# Nanobody design review: CRISPR-associated endoribonuclease Cas2

Target, bacterial Cas2: MQTRYLVCYDIADEGRLARVHRYLKGVGVPMQYSVFLCSWTWPERADAIERLAELIDAKADDVRIYPLPSDQPIASLGSGDRTPDGAMVMLP

Starting nanobody, numbered sequentially along the chain: QVQLVESGGGLVRTGGSLRLSCAASGSIFNYYSMKWYRQAPGLQREWIATIISTGSVMYASSVEGRFTGSRENEETVYLYLNNLEPEDTAVYYCEVVLRDSDEDYWGQGTQVTVSS

Modelled complex:
Amino acid sequence: MQTRYLVCYDIADEGRLARVHRYLKGVGVPMQYSVFLCSWTWPERADAIERLAELIDAKADDVRIYPLPSDQPIASLGSGDRTPDGAMVMLP
Amino acid sequence: QVQLVESGGGLVRTGGSLRLSCAASGSIFNYYSMKWYRQAPGLQREWIATIISTGSVMYASSVEGRFTGSRENEETVYLYLNNLEPEDTAVYYCEVVLRDSDEDYWGQGTQVTVSS
Repeated sequence: MQTRYLVCYDIADEGRLARVHRYLKGVGVPMQYSVFLCSWTWPERADAIERLAELIDAKADDVRIYPLPSDQPIASLGSGDRTPDGAMVMLP
Repeated sequence: QVQLVESGGGLVRTGGSLRLSCAASGSIFNYYSMKWYRQAPGLQREWIATIISTGSVMYASSVEGRFTGSRENEETVYLYLNNLEPEDTAVYYCEVVLRDSDEDYWGQGTQVTVSS
């Protein structure tokens, strides 16, 4: 069973930032600057935490993972495309 | 270097189904996901689905319930397109997101055309 999470980060180093962004681009969908939506089973969530811990410097960086309520829509106001690669994202 | 080849596109009627494939050539044992996108002429590219290396799939709301993504093996993913509508007409692309590369790897795309 997958649960949706918002993954929010603030990474102090450009190299680490690129690697964190690469990971989250892979496993999630960009919502806005430094925020990704991910949908994980509990074991996948554990793997994500472990991988993010490997990528960051715990003394300088911040990553927060917030669970979202199931089956509740995300309200969006403004333009529909905020991704760095220009892809349109239509979230439930 | 990774090369991706999409296949399985074609012309179908409204309500029809297709199976798209994306196959990687080269070694990709070190990746985070393979993703599906589509782009119709004159429109922005749209994200469709993400298949992470552990097999879980996330879908765009526009296709959820109609499209199914799956991983065949480490180098190949599928996208099953069901109950197709004319609005699904687009070139469908796959992308692989590698753990150890800053480069984006994309396929050439496969055309899906849905007639009314």

All structures and binding effects described here are computed predictions, not laboratory measurements.

## Step 1: p.Glu103Arg

The binder's Glu103, in CDR3, hydrogen-bonded through its backbone to target Arg22. The variant was predicted to bind about as tightly as its parent, the starting design, which was retained. Arg103 made the same bond, and its independence from the side chain probably explained why reversing the charge mattered so little.

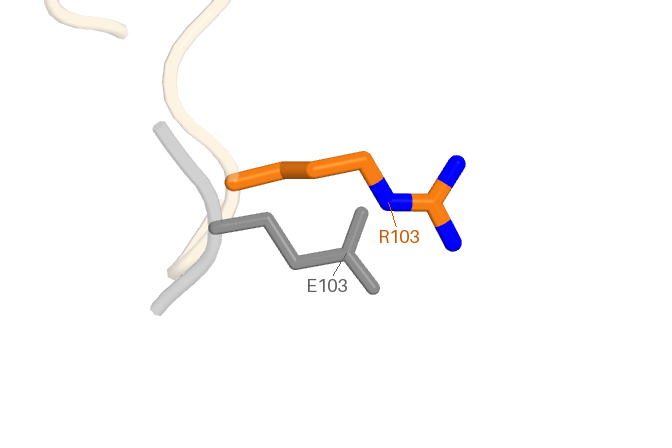
The p.Glu103Arg site, with no target residue near enough to draw; close-ups show the old side chain in gray, the new in orange and target residues in blue. Throughout, dashed lines are the polar contacts of just the one model drawn; a bond that most other predictions lack is treated as absent in the text.

## Step 2: p.Thr50Tyr + p.Arg99Tyr

Thr50 in CDR2 grazed target Gly26, and Arg99 in CDR3 lay near the like-charged target Arg51. Under these edits, predicted affinity dropped sharply, and the parent stayed. The variant could not be placed reliably on Cas2. Tyrosine may have been too bulky at position 50, but neither edit was tested alone.

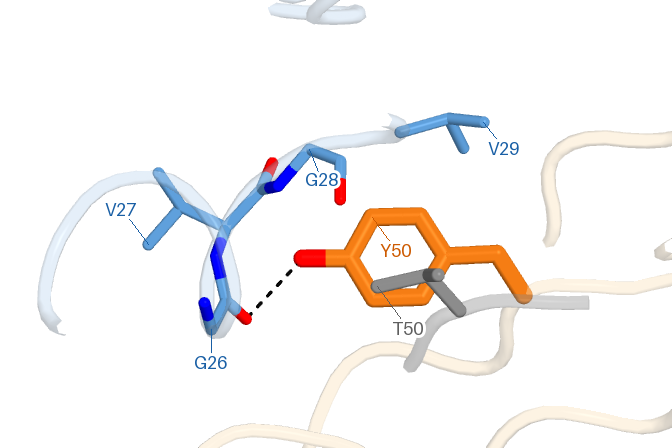
The p.Thr50Tyr site with target Gly26, Val27, Gly28 and Val29.

## Step 3: p.Ile52His + p.Ser101Gln

Ile52 in CDR2 rested against target Val27 and Glu44, while the backbone of CDR3's Ser101 hydrogen-bonded to target Arg22. Compared with the parent, the variant's predicted binding was judged worse, and it was dropped.

Gln101 kept the backbone bond, but His52 touched only Val27. Binder Lys35, Thr54 and Val57 also lost contacts with target Gly26, Glu44 and Gln2, respectively. A polar ring may have suited the valine poorly and unsettled CDR2, though Gln101 could have contributed.

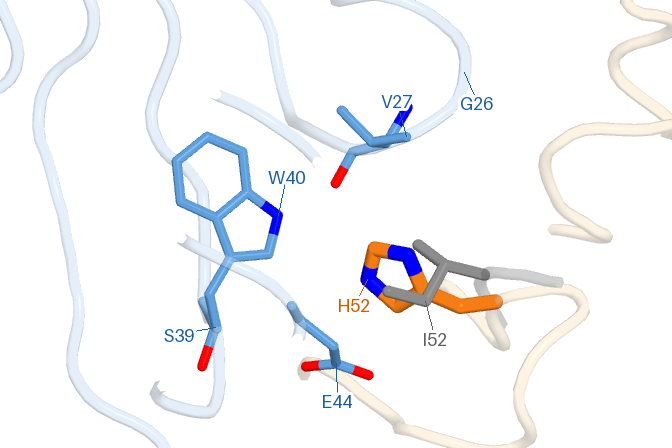
The p.Ile52His site with target Val27, Ser39, Trp40 and Glu44.

## Step 4: p.Ser33Asn + p.Leu98Glu

Ser33 in CDR1 sat against target Gly26 and hydrogen-bonded to its backbone; the backbone of CDR3's Leu98 bonded to target Arg22. Per the model, the pair probably impaired recognition severely, so the parent stood. No dependable binding geometry emerged. Glycine lets a partner approach a helix closely, perhaps leaving no room for asparagine, although Glu98 was an equally untested suspect.

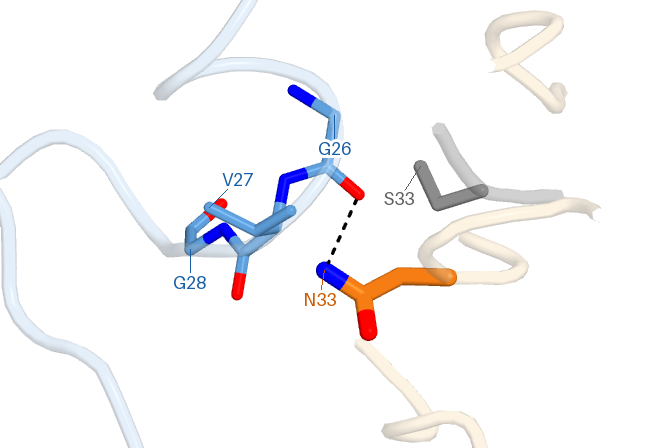
The p.Ser33Asn site with target Gly26, Val27 and Gly28.

## Step 5: p.Ser33Val

This edit changed only Ser33, the hydrogen-bond partner of target Gly26. With valine in place, predicted binding fell steeply, and the edit was discarded. The modelled arrangement was uncertain, but valine lacks the hydroxyl and adds a branch. Together with step 4, this suggested that the position needed to be small as well as polar.

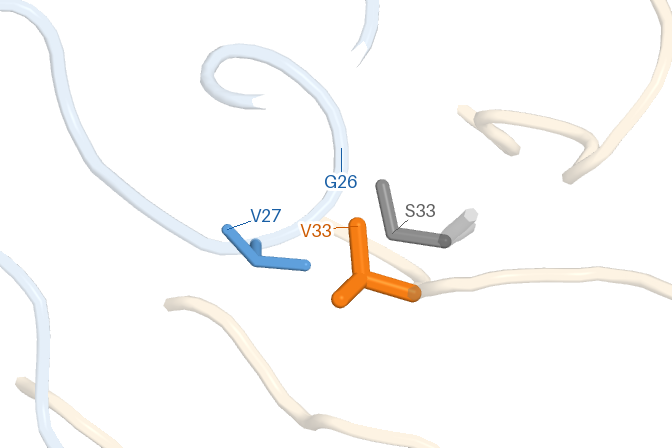
The p.Ser33Val site with target Gly26 and Val27.

## Step 6: p.Ser56Gly + p.Asp104Glu

Ser56 in CDR2 touched target Gln2 and hydrogen-bonded to target Glu44. Asp104 in CDR3 formed salt bridges with target Arg22 and Lys25. In this variant, the modelled interaction was greatly weakened, and the parent was kept. Its position on Cas2 was unresolved. Glycine removed a hydrogen-bonding hydroxyl and glutamate lengthened the acid's reach, and either could have been costly.

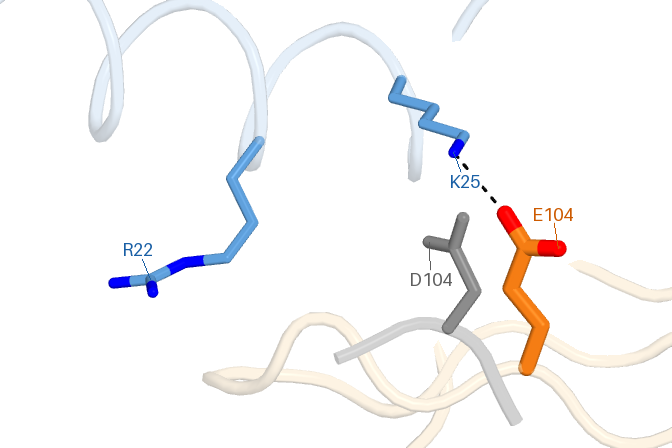
The p.Asp104Glu site with target Arg22 and Lys25.

## Step 7: p.Thr50Ser + p.Ser101Tyr

Thr50 made marginal contact with target Gly26, and Ser101 offered its backbone to target Arg22. The variant was predicted to bind less tightly than the parent and was set aside.

Ser50 only brushed target Val29, and Tyr101 skimmed Arg22 without the hydrogen bond. Binder Glu103 also lost its bond to Arg22, Tyr32 its bond to target Arg51, and Ile52 its contact with target Glu44. The large ring may have displaced CDR3, though the edits were not separated.

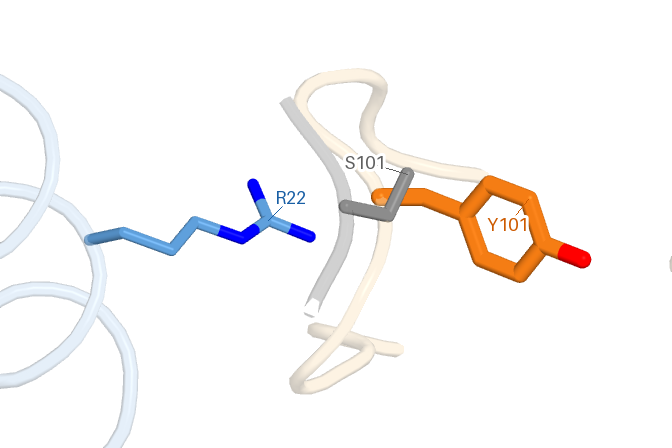
The p.Ser101Tyr site with target Arg22.

## Step 8: p.Tyr32Arg + p.Asp104Glu

Tyr32 in CDR1 lay across target Arg22, Tyr23 and Gly26 and hydrogen-bonded to target Arg51; Asp104 bridged target Arg22 and Lys25. Under these edits, computed affinity moved far downward, leaving the parent in place.

Arg32 still touched Tyr23 and Gly26 but brought positive charge close to Arg51. Glu104 paired only with Lys25. The backbones of binder Leu98 and Ser101 let go of Arg22, and binder Arg99 no longer lay near Arg51. Charge repulsion and a looser hold on Arg22 plausibly both contributed.

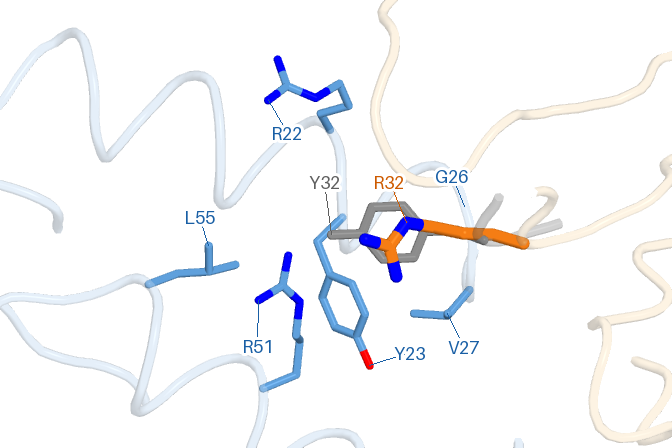
The p.Tyr32Arg site with target Arg22, Tyr23, Gly26 and Arg51.

## Step 9: p.Ser56Asp + p.Val57Ile

Ser56 touched target Gln2 and bonded to target Glu44, while its CDR2 neighbor Val57 bonded to Gln2 through its backbone. The variant's predicted binding was judged far worse than the parent's, and it went no further. The model found no trustworthy placement. Aspartate beside Glu44 would replace a hydrogen bond with repulsion, a likelier cause than the conservative Ile57, though unproven.

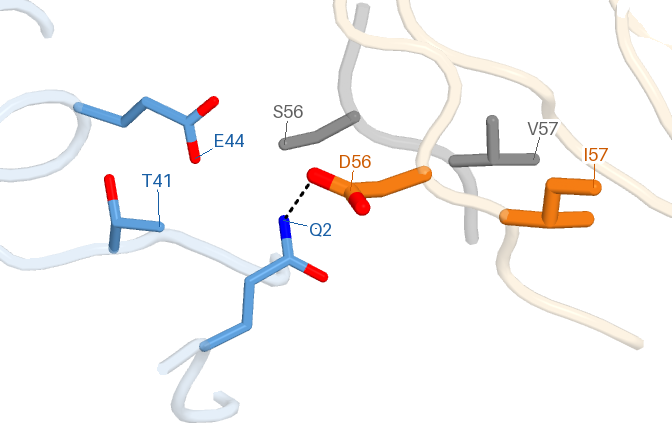
The p.Ser56Asp + p.Val57Ile sites with target Gln2, Thr41 and Glu44.

## Step 10: p.Lys35Pro + p.Leu98Ile

Lys35 in CDR1 touched target Gly26 and hydrogen-bonded to the backbones of target Lys25 and Gly28. Leu98's backbone held target Arg22. Per the model, these edits probably did heavy damage to recognition, and neither was kept. The complex had no well-defined arrangement. Proline could not replace lysine's amine and may have distorted the binder's strand; Ile98's share remained unknown.

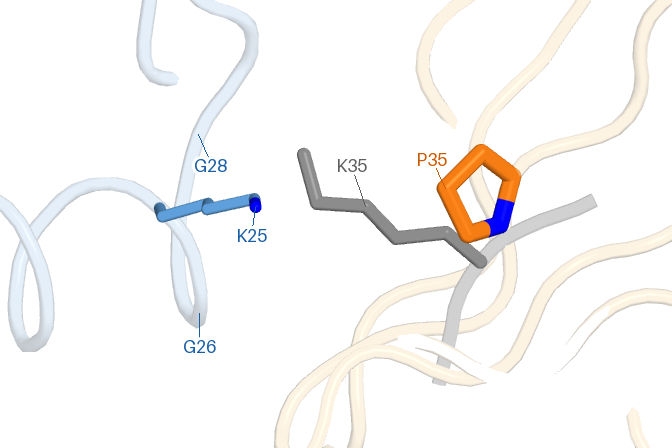
The p.Lys35Pro site with target Lys25, Gly26 and Gly28.

## Step 11: p.Lys35Thr + p.Ile52Asn

Lys35 reached the target backbone at Lys25 and Gly28, and Ile52 leaned on target Val27 and Glu44. With both replaced, predicted binding fell a long way, so the parent remained. No reliable contacts could be read. Threonine was probably too short to reach the backbone carbonyls at the helix end, and asparagine too polar for Val27; either might have sufficed.

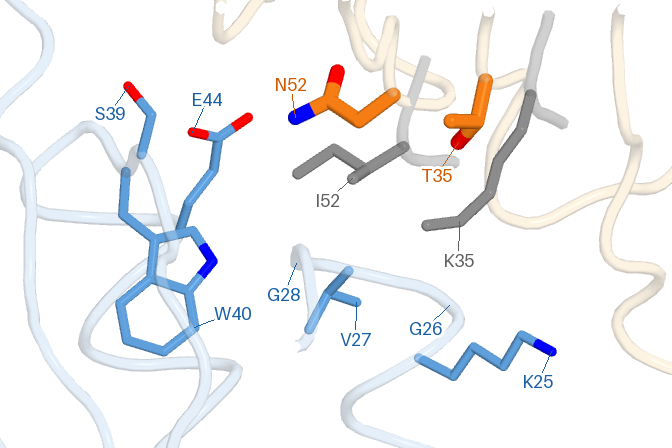
The p.Lys35Thr + p.Ile52Asn sites with target Lys25, Val27, Gly28 and Glu44.

## Step 12: p.Val97Trp

Val97 in CDR3 nestled against target Arg22 and Gly26. In the tryptophan variant, the predicted interaction was much weakened, and the edit was dropped. The model could not settle on a binding mode. The indole was probably too large for the space against the target helix.

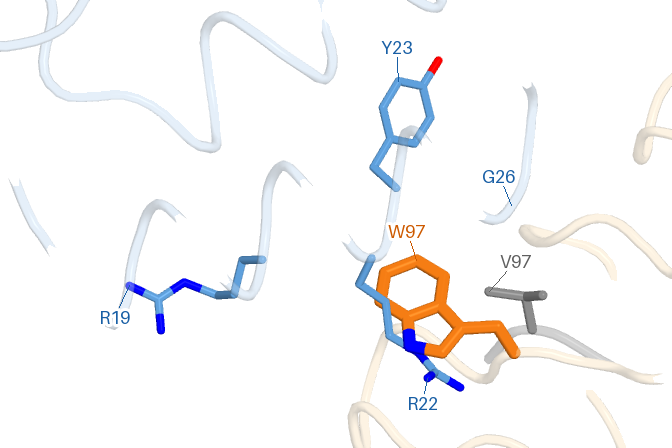
The p.Val97Trp variant laid onto the parent's pose, with target Arg19, Arg22, Tyr23 and Gly26.

## Step 13: p.Met58Gln

Met58 in CDR2 spread over target Gly28, Val29, Leu37, Cys38 and Ser39. The variant was predicted to bind more tightly and became the new parent.

Gln58 still touched Cys38 and Ser39 and now hydrogen-bonded to the backbone of Leu37. Binder Lys35 no longer lay against target Gly26, nor Ile52 and Thr54 against target Glu44. Satisfying a backbone group on the target strand with an amide apparently outweighed the lost packing.

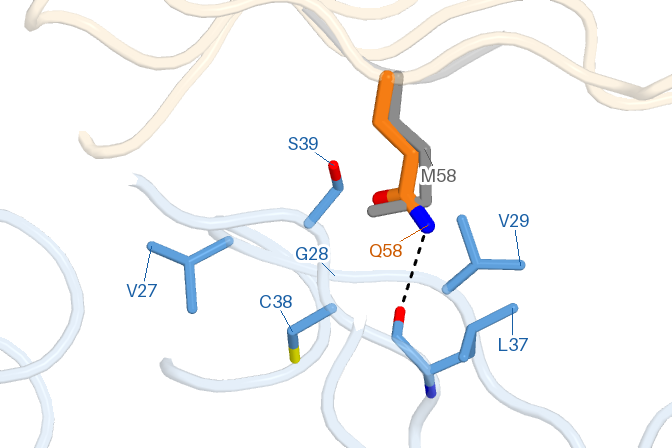
The p.Met58Gln site with target Val29, Leu37, Cys38 and Ser39.

## Step 14: p.Ile52Asp

In the new parent, Ile52 contacted only target Val27. Under this edit, predicted affinity moved sharply downward, and the Gln58 parent stood. The variant had no credible placement. A carboxylate against valine, near the target's acidic Glu44, was probably unfavorable, consistent with the polar replacements in steps 3 and 11.

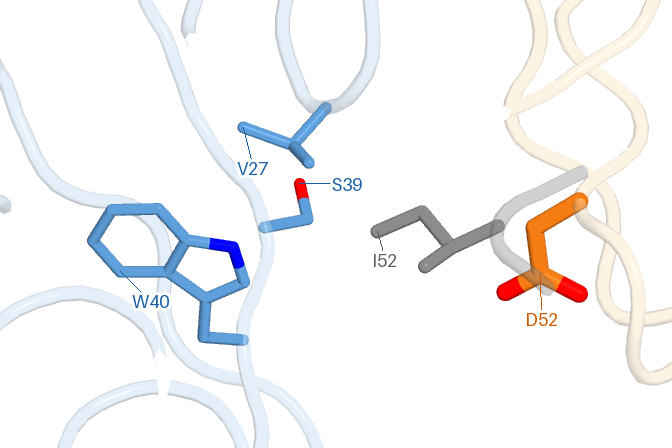
The p.Ile52Asp site with target Val27, Ser39 and Trp40.

## Step 15: p.Gln58Met + p.Arg99Lys

Gln58 bonded to the backbone of target Leu37 and touched Cys38 and Ser39; Arg99 lay near target Arg51. Against the parent, the variant's predicted binding was judged worse, and it was not carried forward.

Met58 covered Val29 and Leu37 through Ser39 without the hydrogen bond, and binder Lys35 again touched target Gly26. Lys99 merely grazed target Arg22. The result agreed with step 13 in favoring glutamine, while Lys99's own effect stayed unresolved.

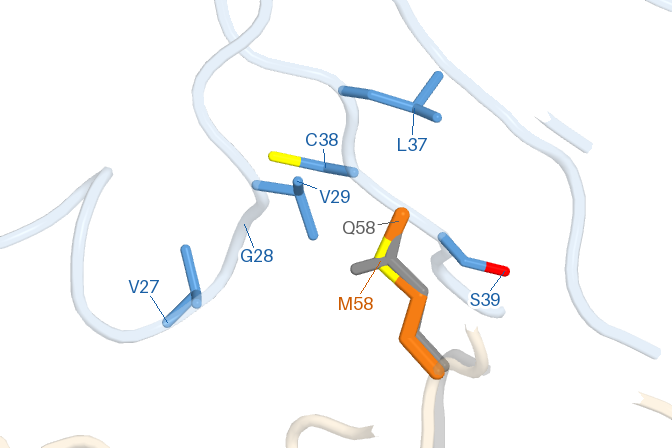
The p.Gln58Met site with target Val29, Leu37, Cys38 and Ser39.

## Step 16: p.Ile52Leu + p.Val97Ile

Ile52 rested on target Val27, and Val97 on target Gly26. Per the model, the pair probably enhanced recognition, and both edits were kept.

Leu52 stayed on Val27, while Ile97 extended its contact to target Lys25. Binder Tyr32, Gln44 and Thr54 gained packing against target Val27, Arg82 and Glu44, respectively. Modest aliphatic changes seemed to refine the fit without tryptophan's bulk, though neither edit could be credited alone.

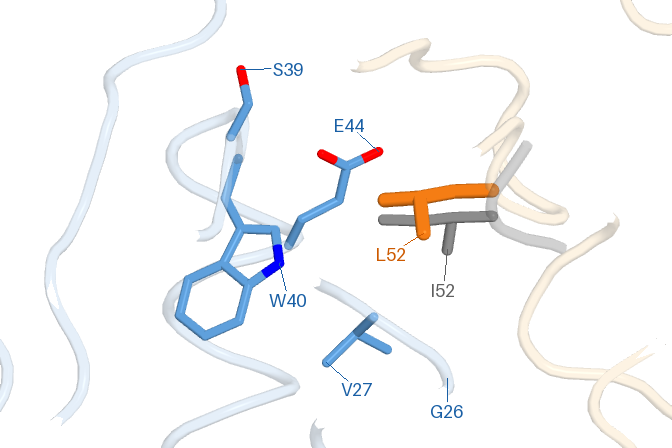
The p.Ile52Leu site with target Gly26, Val27, Trp40 and Glu44.

## What the predictions favor for Cas2

The best design carried p.Ile52Leu + p.Met58Gln + p.Val97Ile. It was predicted to bind far better than the starting nanobody, with a confidently modelled interface.

Final sequence: QVQLVESGGGLVRTGGSLRLSCAASGSIFNYYSMKWYRQAPGLQREWIATILSTGSVQYASSVEGRFTGSRENEETVYLYLNNLEPEDTAVYYCEVILRDSDEDYWGQGTQVTVSS

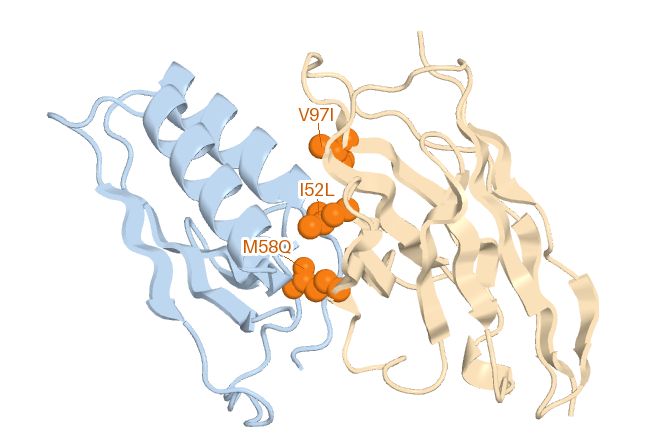
The final complex, with the target in pale blue, the binder in pale orange and side chains that differ from the start as orange spheres.

Along the target stretch from Arg22 to Gly28, the predictions favored a small hydroxyl at binder position 33, a long amine at 35 and medium aliphatic residues at 52 and 97. Tyr32 lay on this helix and bonded to target Arg51. Binder Asp104 paired with target Arg22 and Lys25, and Glu95 with Lys25, while the backbone at 101 and 103 held Arg22. Position 103 tolerated a charge reversal.

In CDR2, the favored design offered hydroxyls at 54 and 56 to target Glu44 and an amide at 58 to the backbone of target Leu37. Framework Gln44, Arg45, Trp47 and Ser61 engaged the target's C-terminal loop from Arg82 to Pro92, largely through backbone hydrogen bonds, but were never varied.

Single edits argued against valine at binder position 33, aspartate at 52 and tryptophan at 97. Paired edits, less conclusively, warned against positive charge at 32, losing Lys35, an acid at 56, tyrosine at 50 or 101, and lengthening Asp104.